Designing a minibinder against the DjlA N-terminal domain

The target is a bacterial co-chaperone DjlA N-terminal domain-containing protein.

Target sequence: MEKLDELKKSLLADGKIDKEEVEQLRKVLYADGVIDAEEVAFLFELNDAVSGENNAPEWKEFFVEAISDNILADGEIDEEEVKILSEKIGADGQVDETEKALLLNLKAKAKNFPAALDSLLK

Starting binder sequence: QNEPFDENFARSMFRKFRLLVRRIRRLLRAPPTGRNIRRLRDAIYQLIKIIRRVRRDPRLRRFFIRQLQ

A model of the two together, with the target as the first chain:
């Protein structure tokens, strides 16, 4: 937690995320090969701070990869994960390009894509 | 029943299963701080999701058993 707070401050010093910062994120978050709920929340928080900025394309790719890895652990999206995604994606009433890419990836790969998440794509 | 077995998905799921077991073992040896307990609970939750999925699918169950031998 403290380490993630320090990383957030460092990454947001210039208000956008470049390729080298994505590689730093990957190293820290995937240190033991799994992404947990704390790190998912961190990635959403970071995205809120840099949404609309001139971020490297690797940022969107990593955001989608890491969160999909957590959500699709068993290939299905359960109701707890729907609640989390709806809270994080719908928080400001707008779905940004990165969040839309996440939802489209989950729709393509999940065995059953819940209707509540489909409504966020409208 | 004609759906082909997705071996790449199964290997990915088994890799995550192994990594979660390793994380759980590490967290059980760590100081029982509030943060460590929350991370332990999340890892157990993810592991249980994988186990439930494997229980429902005879081909995944057979795959996992073979990998554990």
């Amino acid at each position: 937690m403290e380490k993630l707070d320090e990383l957030k401050k460092s990454l947001l010093a210039d208000g956008k995320i470049d390729k080298e910062e994505v590689e730093q994120l990957r190293k820290v978050l995937y240190a033991d090969g799994v992404i947990d709920a704390e790190e998912v929340a961190f990635l959403f928080e970071l995205n809120d701070a840099v949404s609309g900025e001139n971020n490297a394309p690797e940022w969107k790719e990593f955001f989608v990869e890491a969160i999909s890895d957590n959500i699709l652990a068993d290939g299905e999206i359960d109701e707890e994960e729907v609640k989390i995604l709806s809270e994080k994606i719908g928080a400001d009433g707008q779905v940004d390009e990165t969040e839309k890419a996440l939802l489209l990836n989950l729709k393509a790969k999940a065995k059953n894509f819940p209707a509540a998440l489909d409504s966020l794509l409208k | 029943q004609n759906e082909p077995f997705d071996e790449n998905f199964a290997r990915s799921m088994f890799r995550k299963f192994r990594l979660l077991v390793r994380r759980i073992r590490r967290l059980l040896r760590a100081p029982p701080t509030g943060r460590n307990i929350r991370r332990l609970r999340d890892a157990i939750y993810q592991l249980i999701k994988i186990i439930r999925r494997v229980r429902r699918d005879p081909r995944l169950r057979r795959f996992f058993i073979r990998q554990l031998q």

All structures and binding outcomes here are computed predictions, and none has been measured.

Round 1. What does S12A/R35I do to the starting binder? Result: The pair ranks better and is carried forward in the parent sequence, the best design so far. Position 12, on the first helix, makes no lasting contact either way. On the second helix, Ile35 still rests against target Met1 and Glu38 but gives up arginine's salt bridge to Glu38. Binder Arg38 now makes that bridge, and binder Arg39 settles against target Asp36 and Glu38. This rearrangement may help, though neither replacement is tested alone.

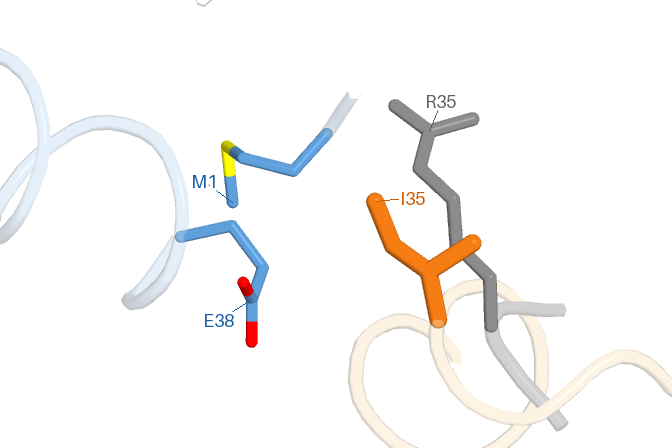
R35I beside target Met1 and Glu38, with the old side chain gray, the new one orange and target residues blue. Throughout, dashed lines are the polar contacts of just the one model drawn; the text follows the consensus of the predictions, so the two can differ.

Round 2. How does R53Y, on the second helix, fare? Result: It is predicted to destabilize the complex greatly. Arg53 hydrogen-bonds to the backbone of target Asp74, although it lies near the like charge of target Lys111. Tyrosine still touches both and hydrogen-bonds to Lys111, but loses the backbone bond. That bond and a positive charge beside an acidic loop probably outweigh any repulsion.

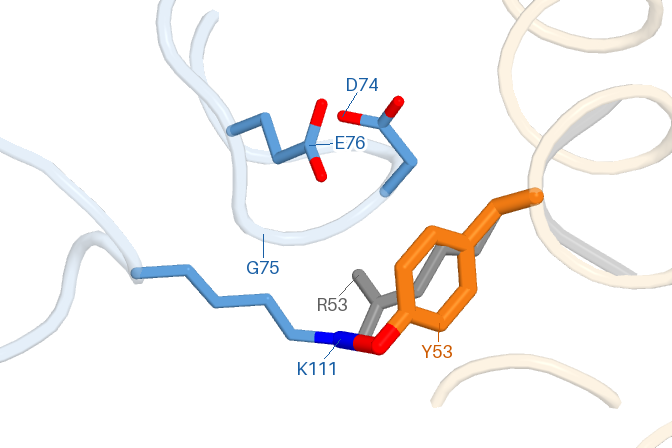
R53Y with target Asp74, Glu76 and Lys111.

Round 3. What comes of R23K, on the first helix? Result: This design ranks better and becomes the parent sequence. Lysine keeps arginine's salt bridges to target Asp32 and Asp36, loses a hydrogen bond to the backbone of Val34, and now lies against Asp32 rather than Asp36. Its smaller charged tip may fit more easily, but the contacts do not clearly explain the gain.

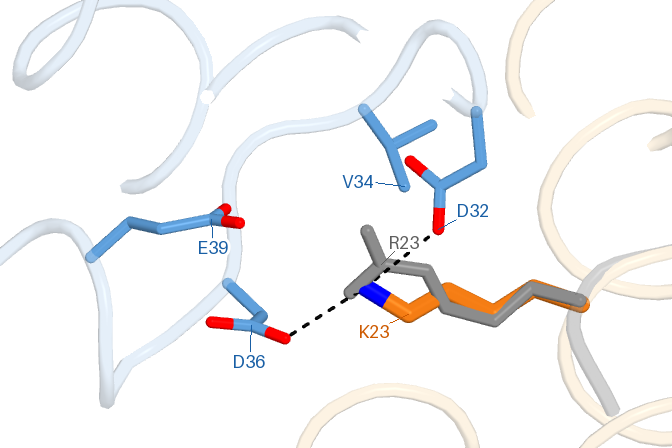
R23K with target Asp32, Val34 and Asp36.

Round 4. What happens with I35R/R53D? Result: The pair ranks far worse, and no reliable binding arrangement emerges. In the parent sequence, Ile35 touches target Glu38, while Arg53 bonds to the Asp74 backbone and is here also seen pairing with Glu76. Aspartate would bring negative charge to that acidic loop. Repulsion is a plausible cause, although the simultaneous return to Arg35 prevents a firm assignment.

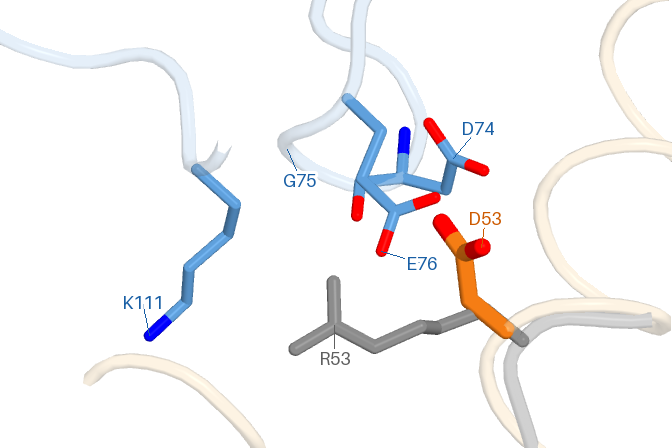
R53D, laid onto the earlier design's pose, with target Asp74, Glu76 and Lys111.

Round 5. Does L20N/Y45Q change the picture? Result: The ranking is about level, so the parent sequence stays. On the first helix, Asn20 only grazes target Val34, which leucine lay against. On the second, Gln45 drops tyrosine's hydrogen bonds to target Asp78 and Glu81. Binder Lys23 and Gln46 also lose contacts, and binder Asp42 nears the like-charged target Asp36. These losses seem affordable, for reasons the contacts leave unclear.

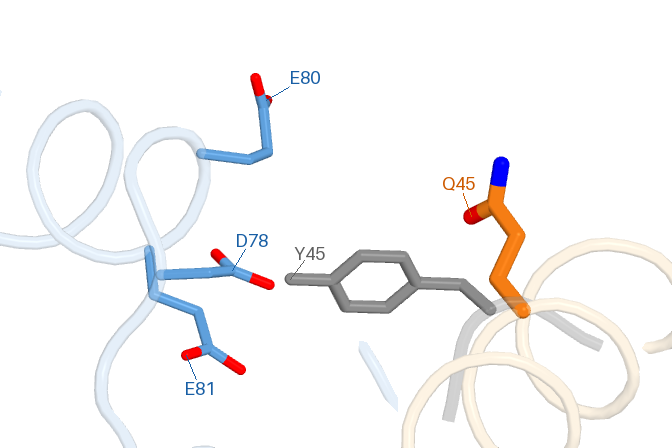
Y45Q with target Asp78, Glu80 and Glu81.

Round 6. Where does R38A/Q46N, both on the second helix, leave the design? Result: A large destabilization of the complex is predicted. Ala38 still touches target Glu38 but cannot form arginine's salt bridge. Asn46, one carbon shorter than glutamine, loses the hydrogen bond to the backbone of target Ile35 and rests on Ala73. Either loss could matter, and a new hydrogen bond from binder Asp42 to target Asn70 apparently cannot compensate.

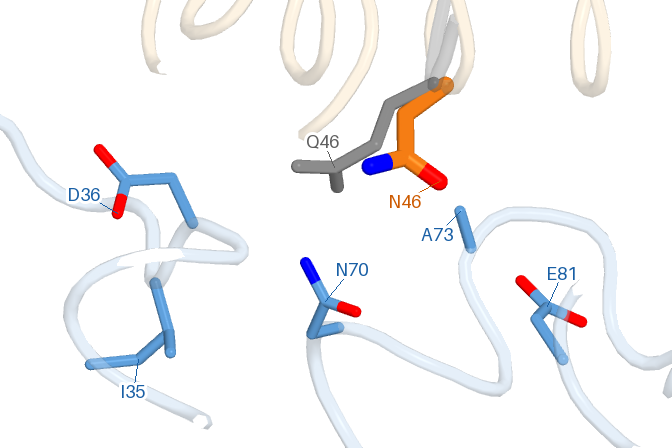
Q46N with target Ile35, Asn70 and Ala73.

Round 7. What is the effect of Y45P? Result: It ranks far worse, and the binder finds no dependable position on the target. Tyrosine's bonds to target Asp78 and Glu81 were also lost in round 5 at no evident cost, so the backbone is the likelier problem. Proline lacks the amide hydrogen a helix needs and probably distorts the second helix.

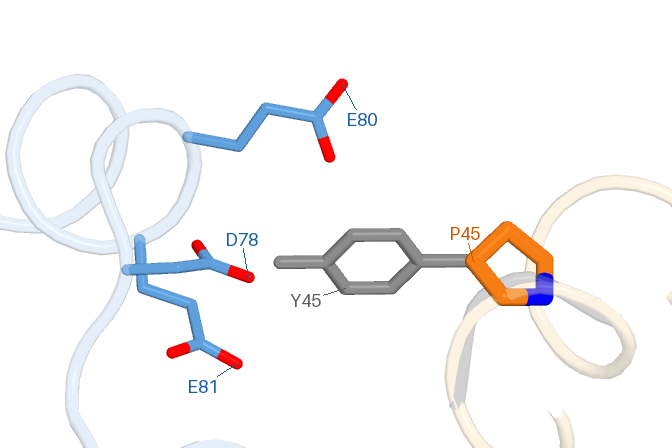
Y45P with target Asp78, Glu80 and Glu81.

Round 8. And Y45R, at the same position? Result: This replacement is predicted to stabilize the complex and joins the parent sequence. In place of tyrosine's hydrogen bonds, arginine forms a salt bridge with target Glu81, hydrogen-bonds to both the backbone and side chain of Asn70, and lies along Glu80, Glu81 and Ile84. Binder Asp42 also bonds to Asn70. A long, positive side chain seems well suited to spanning this acidic patch.

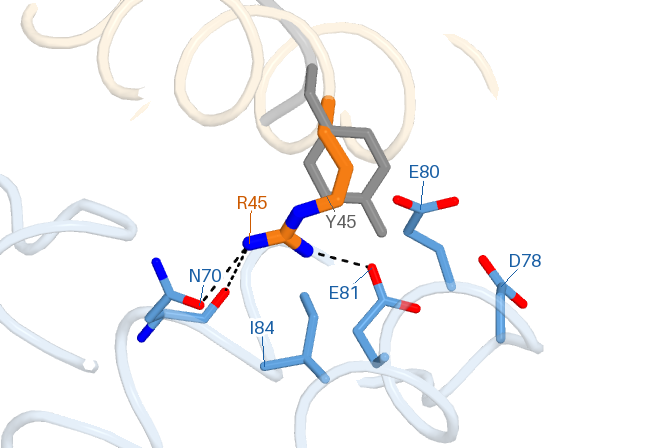
Y45R with target Asn70, Glu80, Glu81 and Ile84.

Round 9. What follows from R22A, on the first helix? Result: The ranking hardly moves, and the replacement is not kept. Neither arginine nor alanine holds a contact with the target, which suggests that positive charge helps little without a partner in reach.

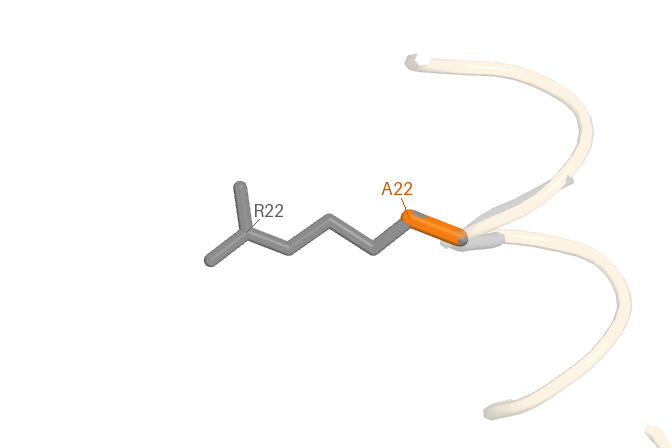
R22A, with no target residue close enough to draw.

Round 10. How does K23L/I35L compare? Result: It ranks far worse than the parent sequence. Leu23 touches only target Asp32, having lost lysine's salt bridges to Asp32 and Asp36 and its contact with Val34. Leu35 touches target Glu38 as isoleucine does. Farther away, binder Arg45 loses target Glu80, Ile84 and the Asn70 backbone. A greasy side chain between two aspartates is a likely liability, but Leu35 may contribute.

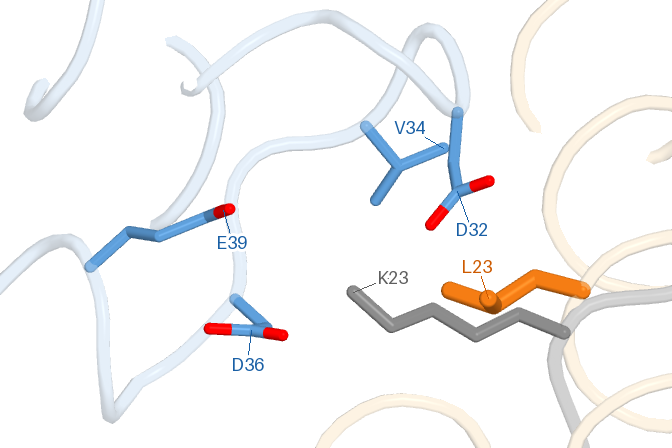
K23L with target Asp32, Val34 and Asp36.

Round 11. What about R61M, on the third helix? Result: Predicted stability is essentially unchanged, so Arg61 remains. Neither side chain engages the target steadily, so removing this charge appears to leave the interface alone.

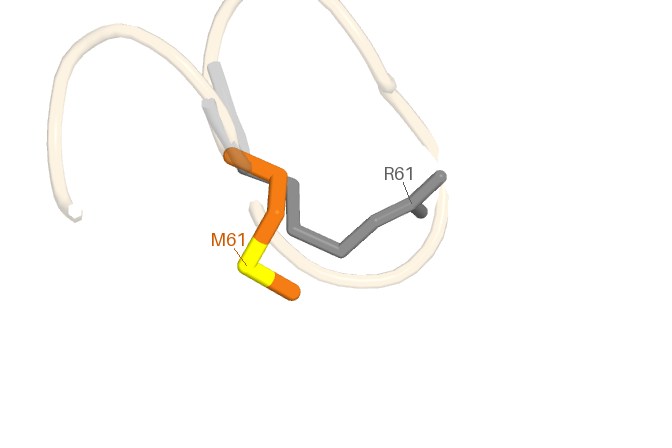
R61M, with no target residue near enough to show.

Round 12. What does L19M/K49I bring? Result: The pair is predicted to destabilize the complex severely, leaving no trustworthy model of it. Leu19, on the first helix, normally rests on target Gly33 and Val34. Lys49, on the second, forms salt bridges with target Asp74, Asp78 and Glu81 and hydrogen-bonds to the Glu76 backbone. Isoleucine's side chain can make none of those bonds, so it is the stronger suspect, though Met19 is not tested separately.

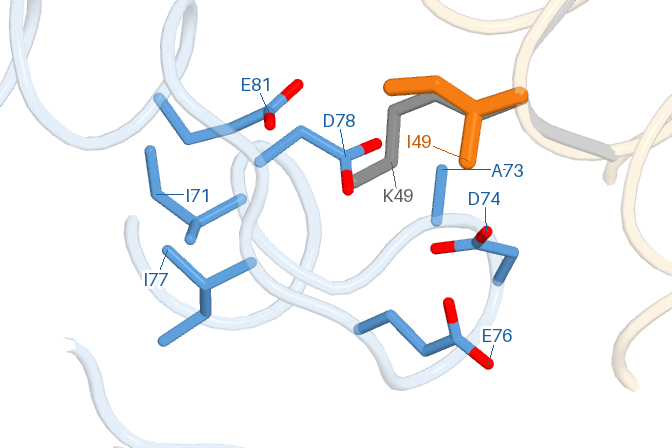
K49I, laid onto the earlier design's pose, with target Asp74, Glu76, Asp78 and Glu81.

Round 13. How does K49H do on its own? Result: It ranks far worse. Histidine touches target Asp74 and hydrogen-bonds to Asp78 and Glu81, but lysine's salt bridges and its bond to the Glu76 backbone disappear. Histidine is shorter and mostly neutral, so this cluster of carboxylates appears to need a full positive charge with enough reach.

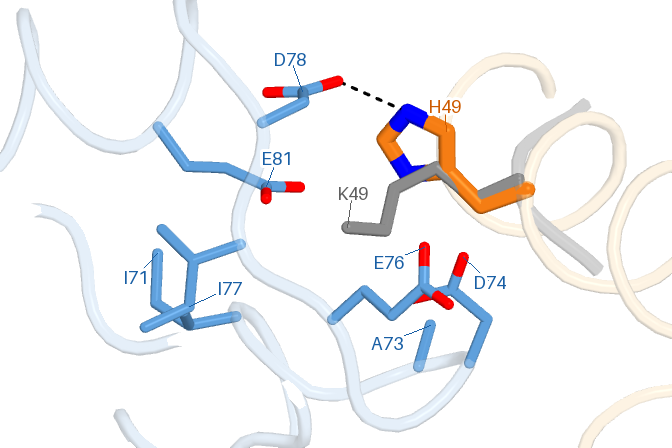
K49H with target Asp74, Glu76, Asp78 and Glu81.

Round 14. What happens when R22A/R61M are combined? Result: The design ranks about the same, and the parent sequence stands. Neither position has a lasting target contact before or after. Binder Arg45 slips away from target Ile84, apparently at little cost.

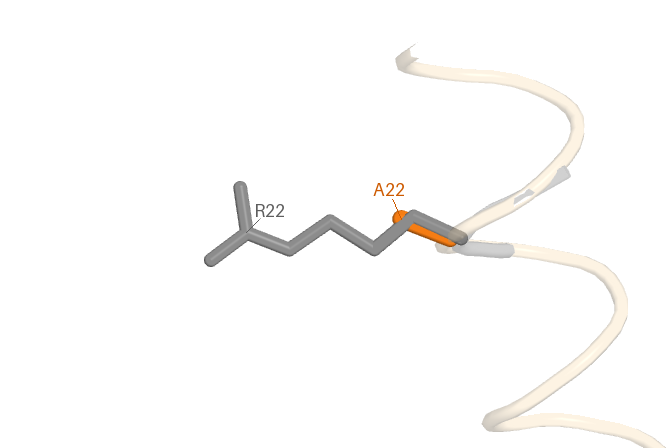
R22A, with no target residue within drawing distance.

Round 15. Where does R22P/I35L land? Result: The pair ranks worse. Position 22 still has no regular partner, and Leu35 keeps isoleucine's contact with target Glu38. As in round 10, which shares I35L, binder Arg45 loses target Glu80, Ile84 and the Asn70 backbone. Leucine might shift the second helix, or proline might disturb the first, and the two effects cannot be separated.

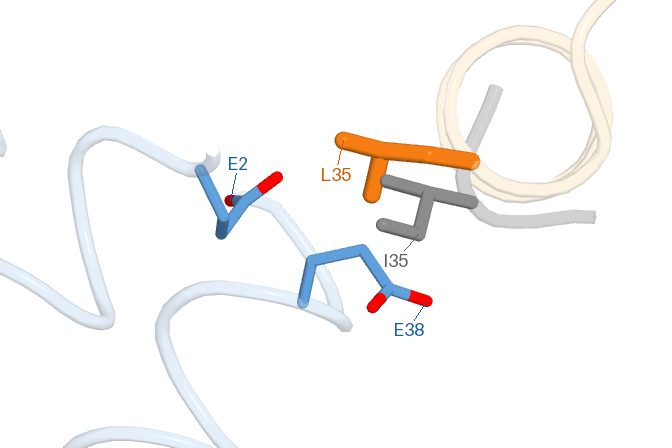
I35L with target Glu2 and Glu38.

Round 16. What does Q1N do at the binder's N-terminus? Result: It leaves the ranking much as it was and is not adopted. Both amide side chains sit in a loop without a persistent target contact, so their length probably matters little.

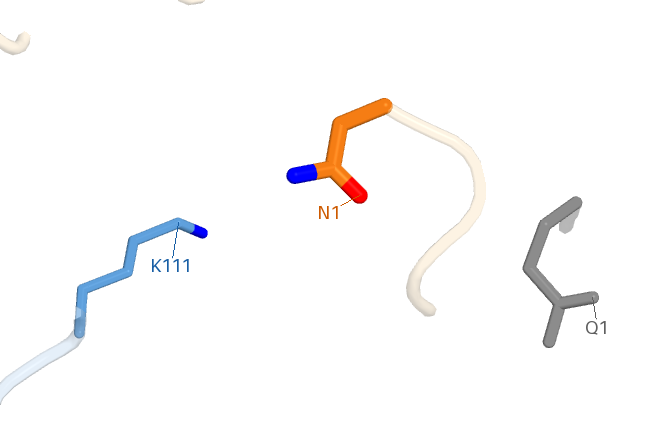
Q1N, with the old binder laid onto the new pose and target Lys111 drawn.

The best design is the one from round 8, carrying S12A/R23K/R35I/Y45R. It ranks far better than the starting binder, and its interface is predicted with confidence.

Final binder sequence: QNEPFDENFARAMFRKFRLLVRKIRRLLRAPPTGINIRRLRDAIRQLIKIIRRVRRDPRLRRFFIRQLQ

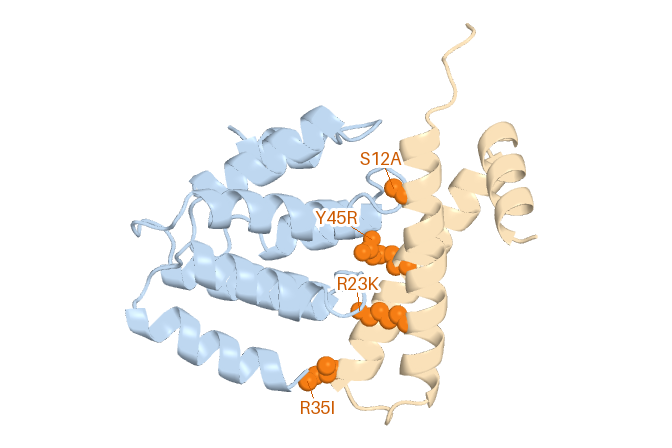
The whole final complex, with the target pale blue, the binder pale orange and side chains that differ from the start as orange spheres.

What does this target want from a binder? The predictions favor positive side chains that reach its acidic loops and the neighboring helices. On the binder's second helix, these are Lys49 among target Asp74, Asp78 and Glu81, Arg53 at the Asp74 backbone, and Arg45 between Asn70 and Glu81. On the first, Lys23 is favored between target Asp32 and Asp36.

Evidence from paired replacements also supports keeping binder Ile35 and Arg38 against target Glu38, and Gln46 long enough to reach the backbone of target Ile35. The modelled interface further includes salt bridges from binder Arg26 and Arg39, hydrogen bonds from Lys16 and Asp42, and nonpolar contacts from Phe9, Met13, Leu19, Leu20 and Ile50, though most of these are untested.

The predictions disfavor removing the positive charge at binder positions 49 and 53, and probably 23, or placing proline within an interface helix. Positions 1, 22 and 61 make no lasting target contact, and the replacements tried there offer no predicted gain.